Researcher: How does a helical binder grip a surface that mixes exposed strand backbone, small greasy side chains and charged arginines? That is the problem posed by this site on a bacterial type II toxin-antitoxin system HicA family toxin.

The target is MTSGLPVLSGRKVVRILEKFGWQVVRQSSSHIIMVKEGEAVTLSVPDHYEVAKGTLRSLIRSAGLTVEQFVSAI

The starting design, an 88-residue minibinder, is LKEKYLKKFEKIMKEMIKAAPEAETQVLTLYLSIENAVKLGKVLLHAEKLEQMANINIEDAKEAGKKKLKNLYIKMRKAFREYVKKIS

Predicted complex (target, then binder):
């Protein structure tokens, strides 16, 4: 169940995803919306001080990344 | 046609968040992906991937024992499949 994922804020998750070509296109009070050219997926990243690890794992999967790829870019 | 289904997807998304607030990120990621594809006219291009996302969410909800959320994901997948068929 639990992976070796670190504790990250939503804004840090966004910065890491930007390294993989995701771009912020909209921000609401509680979500940061990201898209990537050529990708079907639109990501909704919670703007929280701490993103739950299950939520983070789901975002990584939706971004088309392995946990290893994501963690290596921290 | 787009407008009818966009309202349907939004309604189901809101029911999901009400039923399982803790799943909001995963729900919104699926919903916004579908919404964006519909608004940009890219549903047929992305249909396989979008359905795969719904299938993953259904399985995750099943494994977590979240029966109501699972059924709402199935409802959204059904509505998505209907839309794909009508625009094919």
């Amino acid at each position: 169940m639990t992976s070796g994922l670190p504790v990250l804020s939503g804004r840090k998750v966004v910065r890491i995803l930007e390294k993989f070509g995701w771009q912020v296109v909209r921000q609401s009070s509680s979500h940061i919306i990201m898209v990537k050219e050529g990708e079907a997926v639109t990501l909704s990243v919670p703007d929280h001080y701490e993103v739950a690890k299950g939520t983070l794992r789901s975002l990584i999967r939706s971004a088309g990344l392995t946990v290893e790829q994501f963690v290596s870019a921290i | 046609l787009k407008e009818k289904y966009l309202k349907k997807f939004e309604k189901i998304m809101k029911e999901m968040i009400k039923a399982a607030p803790e799943a909001e990120t995963q729900v919104l990621t699926l919903y916004l992906s579908i919404e964006n594809a519909v608004k940009l006219g890219k549903v047929l291009l992305h249909a396989e991937k979008l359905e795969q996302m719904a299938n993953i969410n259904i399985e995750d909800a099943k494994e977590a024992g979240k029966k109501k959320l699972k059924n709402l994901y199935i409802k959204m997948r059904k509505a998505f499949r209907e839309y794909v068929k009508k625009i094919s």

Modeller: The binder's second helix lies along the target's strand around S44, while its third helix meets the loop at A40 and V41 and the helix bearing R61. All structures and binding outcomes here are computed predictions, with no assay behind them.

Researcher: Take binder T29->N + I56->V. In the second helix, T29 rests against target L43 and hydrogen-bonds to the S44 backbone. In the third, I56 leans on target R61.

Modeller: Predicted binding is weaker, so the starting design remains the baseline. N29 and V56 keep the same partners, which leaves the drop unexplained by contacts and attributable to either mutation.

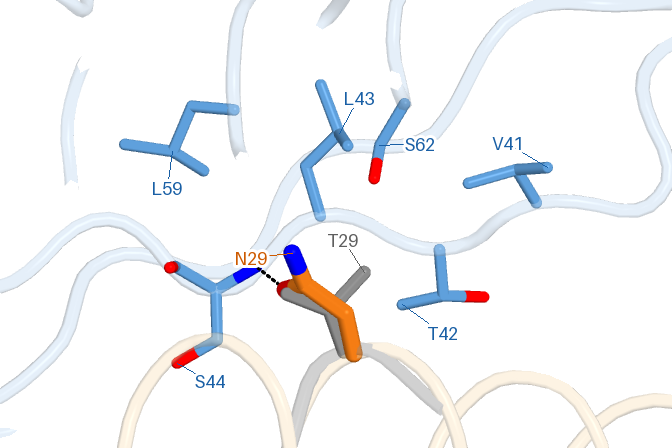
Binder T29->N near target L43 and S44, with the old side chain gray, the new one orange and target residues blue. Dashes in these pictures mark polar contacts in a single prediction; the description keeps to bonds found in a majority of the models.

Researcher: What about L32->F + K49->Y? Binder L32, in the second helix, touches target T42, and K49, in the third, touches target A40.

Modeller: The pair is predicted to weaken binding greatly. The mutant has no reliable placement on the target, so I cannot tell which aromatic ring is responsible.

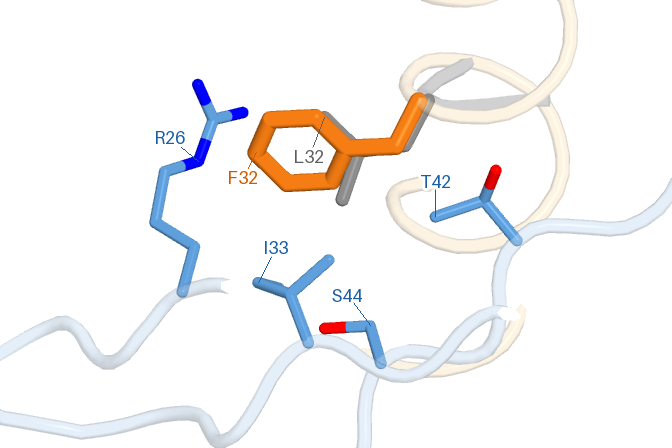
Binder L32->F with target R26, I33, T42 and S44.

Researcher: And T29->D alone, at that contact with target L43 and the S44 backbone?

Modeller: Predicted binding is much weaker, and the docking becomes uncertain. Threonine offers a methyl for packing and a hydroxyl for hydrogen bonding. Aspartate has neither, and probably pays to bury its charge beside a leucine.

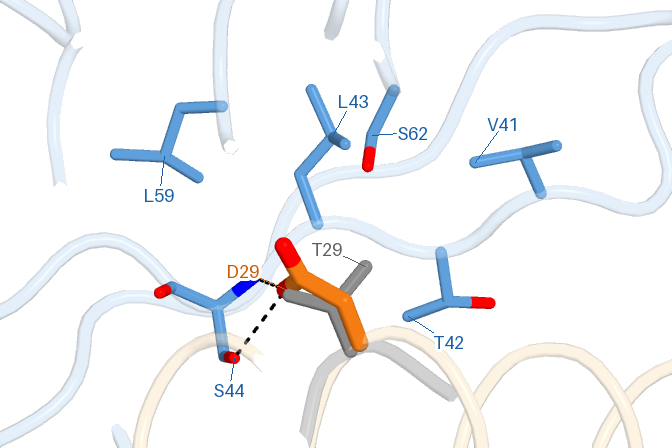
Binder T29->D with target V41 through S44, L59 and S62.

Researcher: Suppose the leucine against target T42 gets smaller, with L32->V.

Modeller: That mutant is far inferior by the score. V32 still touches T42, and binder E35 even gains a salt bridge to target R26. Valine is shorter and branches at its beta carbon, so it may fill the space poorly and suit the helix less.

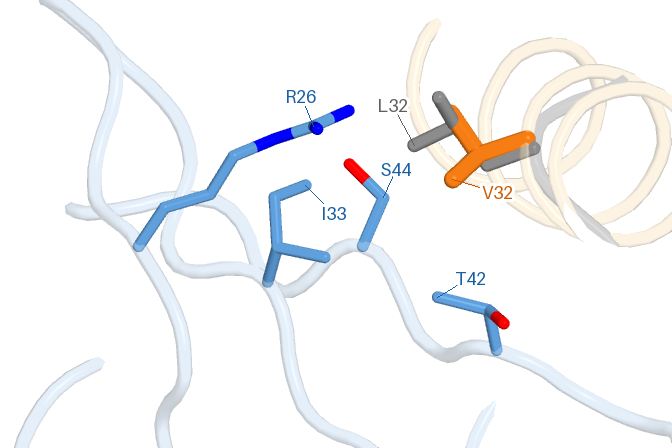
Binder L32->V beside target T42, I33 and R26.

Researcher: Does L32->T, putting a hydroxyl at the same T42 contact, behave differently?

Modeller: Again predicted binding is much weaker, this time without a trustworthy docked structure. Threonine shares valine's short, branched shape and adds polarity, so the same explanation may apply.

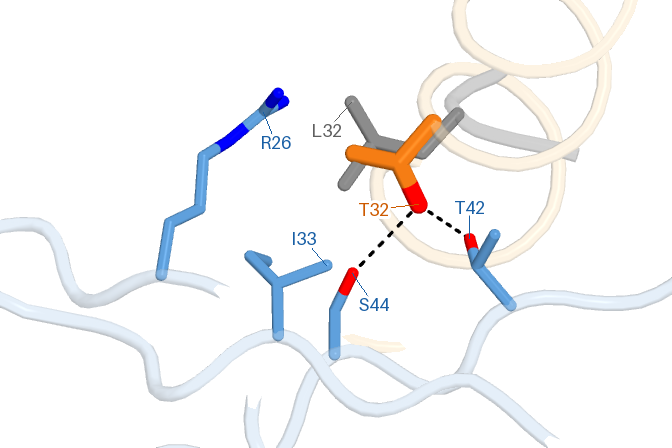
Binder L32->T near target I33, T42 and S44.

Researcher: Consider L28->A + M53->Y. Binder L28 lies against target H31, and M53, in the third helix, covers target V41.

Modeller: Together they are predicted to weaken binding severely, and the binder's position is unresolved. Alanine could leave H31 uncovered, or a rigid tyrosine could fit badly where flexible methionine sat. The two effects cannot be separated.

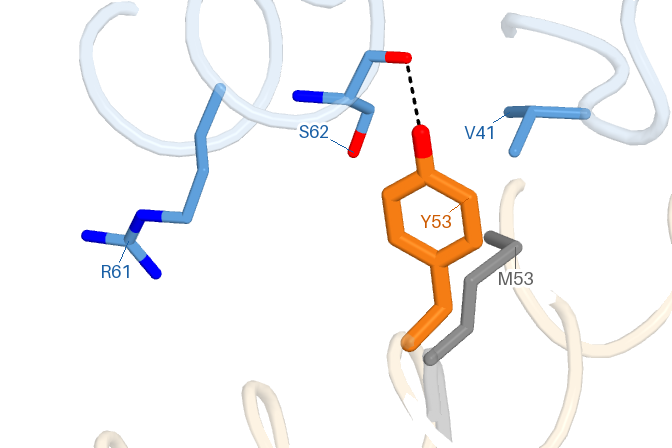
Binder M53->Y with target V41, R61 and S62.

Researcher: Further along the second helix, binder N36 only grazes target T42. What does N36->D do?

Modeller: Predicted binding is stronger, and this mutant becomes the baseline. D36 hydrogen-bonds to T42 and forms a salt bridge with target R26. The shape hardly changes, so the gain probably comes from the carboxylate, a good hydrogen-bond acceptor in a positively charged neighbourhood.

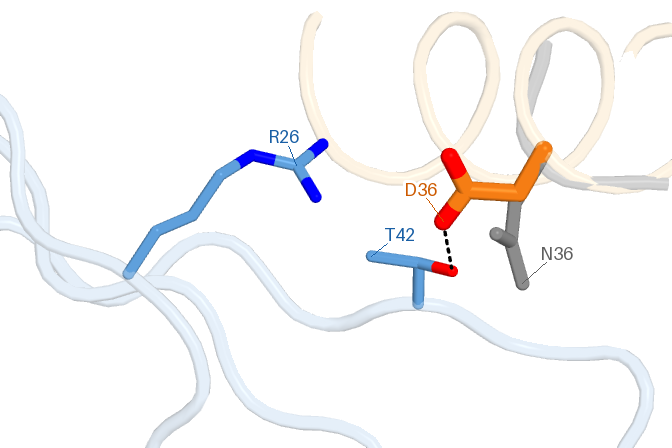
Binder N36->D with target R26 and T42.

Researcher: On that baseline, take T29->Q + L32->F. T29 has its L43 and S44 contacts, and L32 now touches target I33 as well as T42.

Modeller: The result is far inferior by the score, with no dependable binding mode. Glutamine may be too long to sit so near the target's backbone, though this pair does not isolate it.

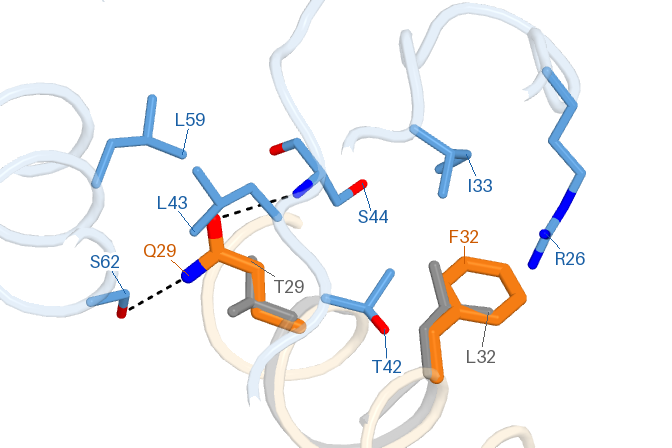
Binder T29->Q + L32->F with target I33, T42, L43 and S44.

Researcher: How about E35->N + I56->W? Binder E35 just brushes target R26, while I56 lies against target R61.

Modeller: This pair is predicted to strengthen binding, and both mutations join the baseline. N35 has no persistent target partner, W56 rests on R61, and D36 loses its salt bridge to R26. A broad indole suits arginine's flat, charged group and aliphatic stem, which could explain the gain, but neither mutation appears alone.

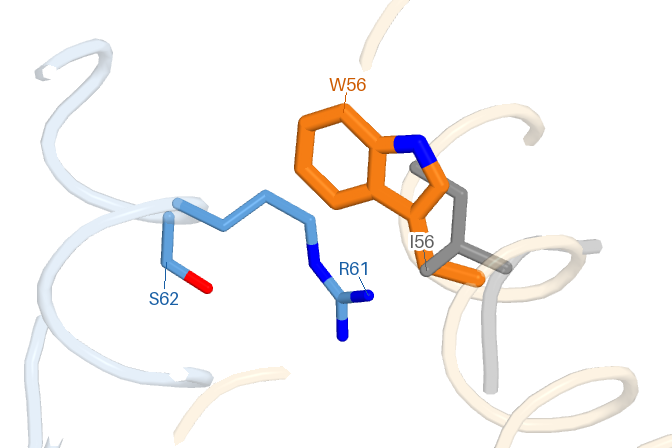
Binder I56->W with target R61 and S62.

Researcher: Binder D60, in the third helix, forms a salt bridge with that same R61. What happens with D60->N?

Modeller: Predicted binding is weaker. N60 holds no lasting contact with the target. Since asparagine is nearly the same size, the missing negative charge is the likely cause.

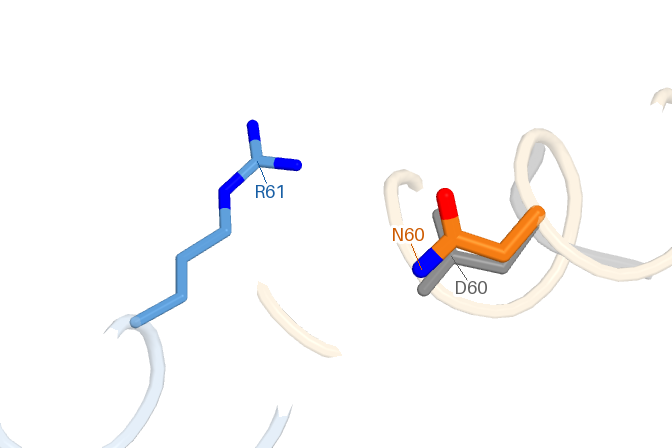
Binder D60->N with target R61.

Researcher: And L28->Q, replacing the leucine against target H31 with something polar?

Modeller: Predicted binding is essentially unchanged, and the baseline keeps leucine. Q28 still lies on H31 and adds a hydrogen bond to target S44, while binder E24 loses its hydrogen bond to H31. Those changes may offset each other.

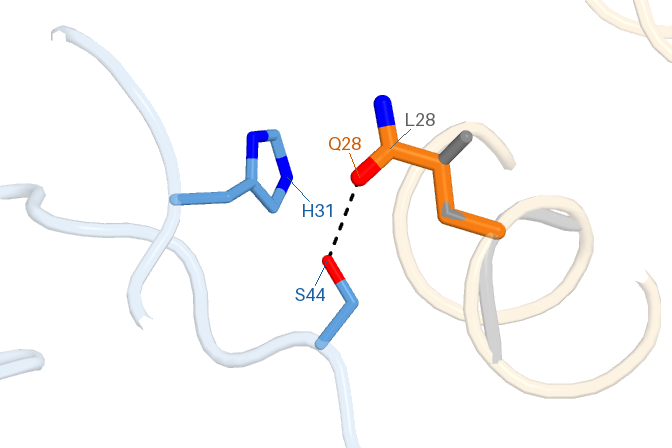
Binder L28->Q with target H31 and S44.

Researcher: Binder K49 now lies across target A40 and V41. How does K49->L fare against those nonpolar residues?

Modeller: It is predicted to weaken binding sharply. L49 scarcely reaches either one. Lysine's long hydrocarbon stem probably does the packing, and its positive tip may also suit the nearby target E39.

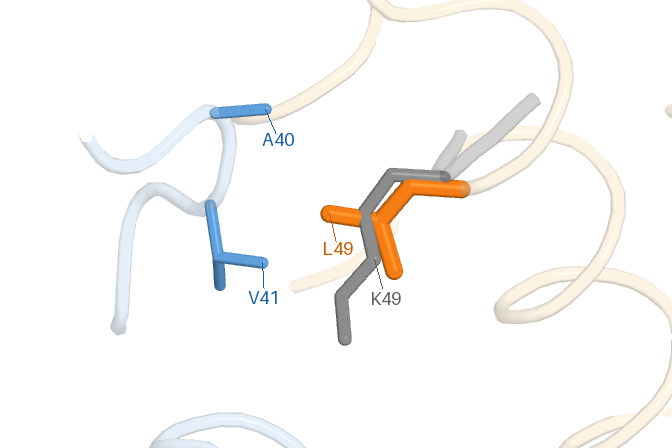
Binder K49->L with target A40 and V41.

Researcher: What about L32->F by itself, where the leucine meets target I33 and T42?

Modeller: It is about level by the score, so leucine stays. F32 keeps both contacts, while D36 regains its R26 salt bridge and nestles against T42. The ring evidently fits here. That casts suspicion on K49->Y and T29->Q in the earlier pairs, although their baselines differ from this one.

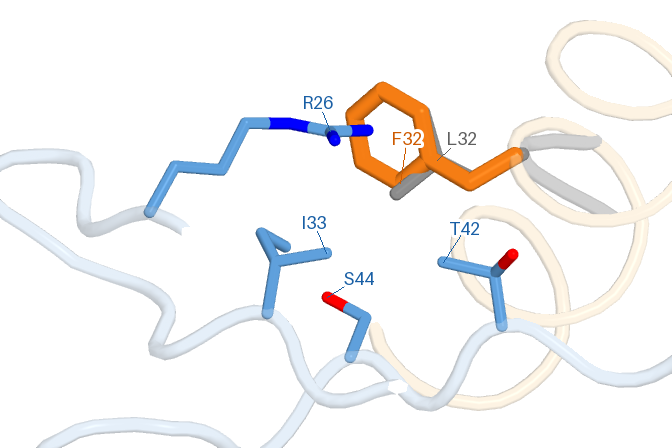
Binder L32->F with target I33, T42, R26 and S44.

Researcher: Early in the second helix, binder T25 sits among target P46, T55 and L59. What does T25->S give?

Modeller: The mutant is superior by the score and becomes the baseline. S25 keeps P46, gives up T55 and L59, and hydrogen-bonds to the S44 backbone. Losing the methyl plausibly frees the hydroxyl to turn toward the strand.

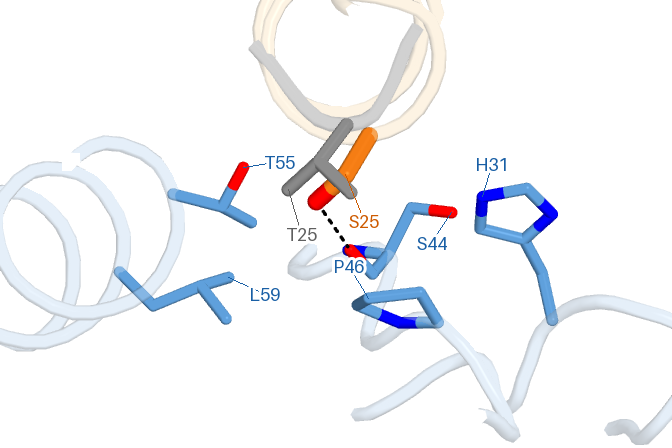
Binder T25->S with target S44, P46, T55 and L59.

Researcher: And L28->P, at the contact with target H31?

Modeller: Predicted binding is far weaker. P28 only skims target S44, and both it and binder E24 lose their packing on H31. Proline lacks the backbone hydrogen a helix needs, so it probably distorts this stretch.

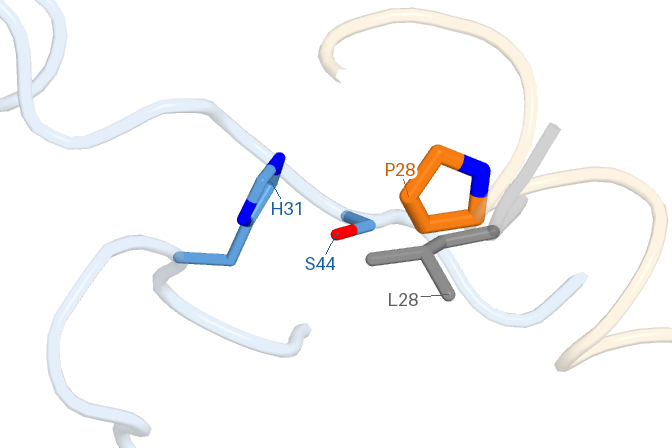
Binder L28->P with target H31 and S44.

Researcher: Consider L32->I + K49->E. L32 touches target I33 and T42, and K49 spans target A40 and V41.

Modeller: A large loss of binding is predicted. Binder I32 keeps T42 but misses target I33, and D36 loses its hydrogen bond to T42. E49 keeps only A40 and brings a negative charge near target E39. Beta branching and charge repulsion could both contribute.

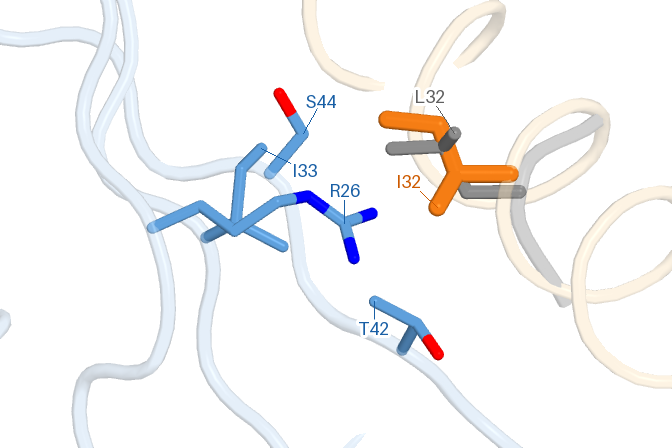
Binder L32->I with target R26, I33, T42 and S44.

Researcher: Which design comes out best overall?

Modeller: The one carrying T25->S + E35->N + N36->D + I56->W. Its predicted binding is much stronger than the starting design's, and its interface is modelled with confidence.

Its sequence is LKEKYLKKFEKIMKEMIKAAPEAESQVLTLYLSINDAVKLGKVLLHAEKLEQMANWNIEDAKEAGKKKLKNLYIKMRKAFREYVKKIS

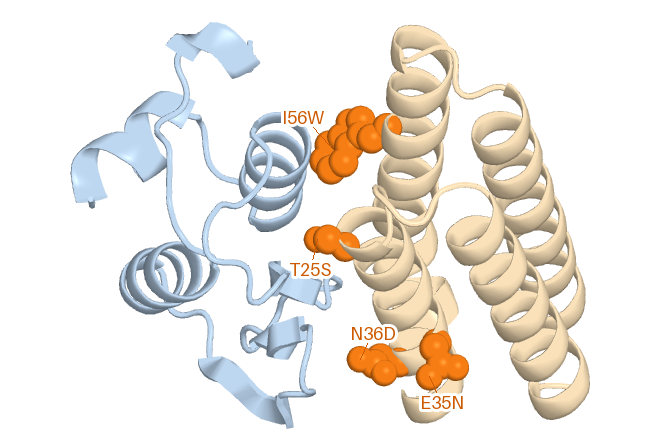
The final complex, with the target pale blue, the binder pale orange and side chains that differ from the start as orange spheres.

Researcher: So what does this target want from a binder?

Modeller: Along the strand, the predictions favor small hydroxyl side chains that reach the target's backbone: binder S25 and T29 to S44, and S33 to T42. Binder position 32 suits leucine or phenylalanine against target I33 and T42, and position 36 suits aspartate bonding to T42. Leucine or glutamine at 28 can cover target H31.

On the third helix, they favor a long lysine at 49 over the target's loop, with M53 retained on V41. An acid at 60 pairs with target R61, and in the final design with R57 too. Tryptophan at 56 fits against R61, though its benefit appears only together with N35.

They argue against aspartate at 29, and less directly against amides there. They also disfavor beta-branched residues at 32, proline at 28, replacing the lysine at 49 and neutralizing the charge at 60.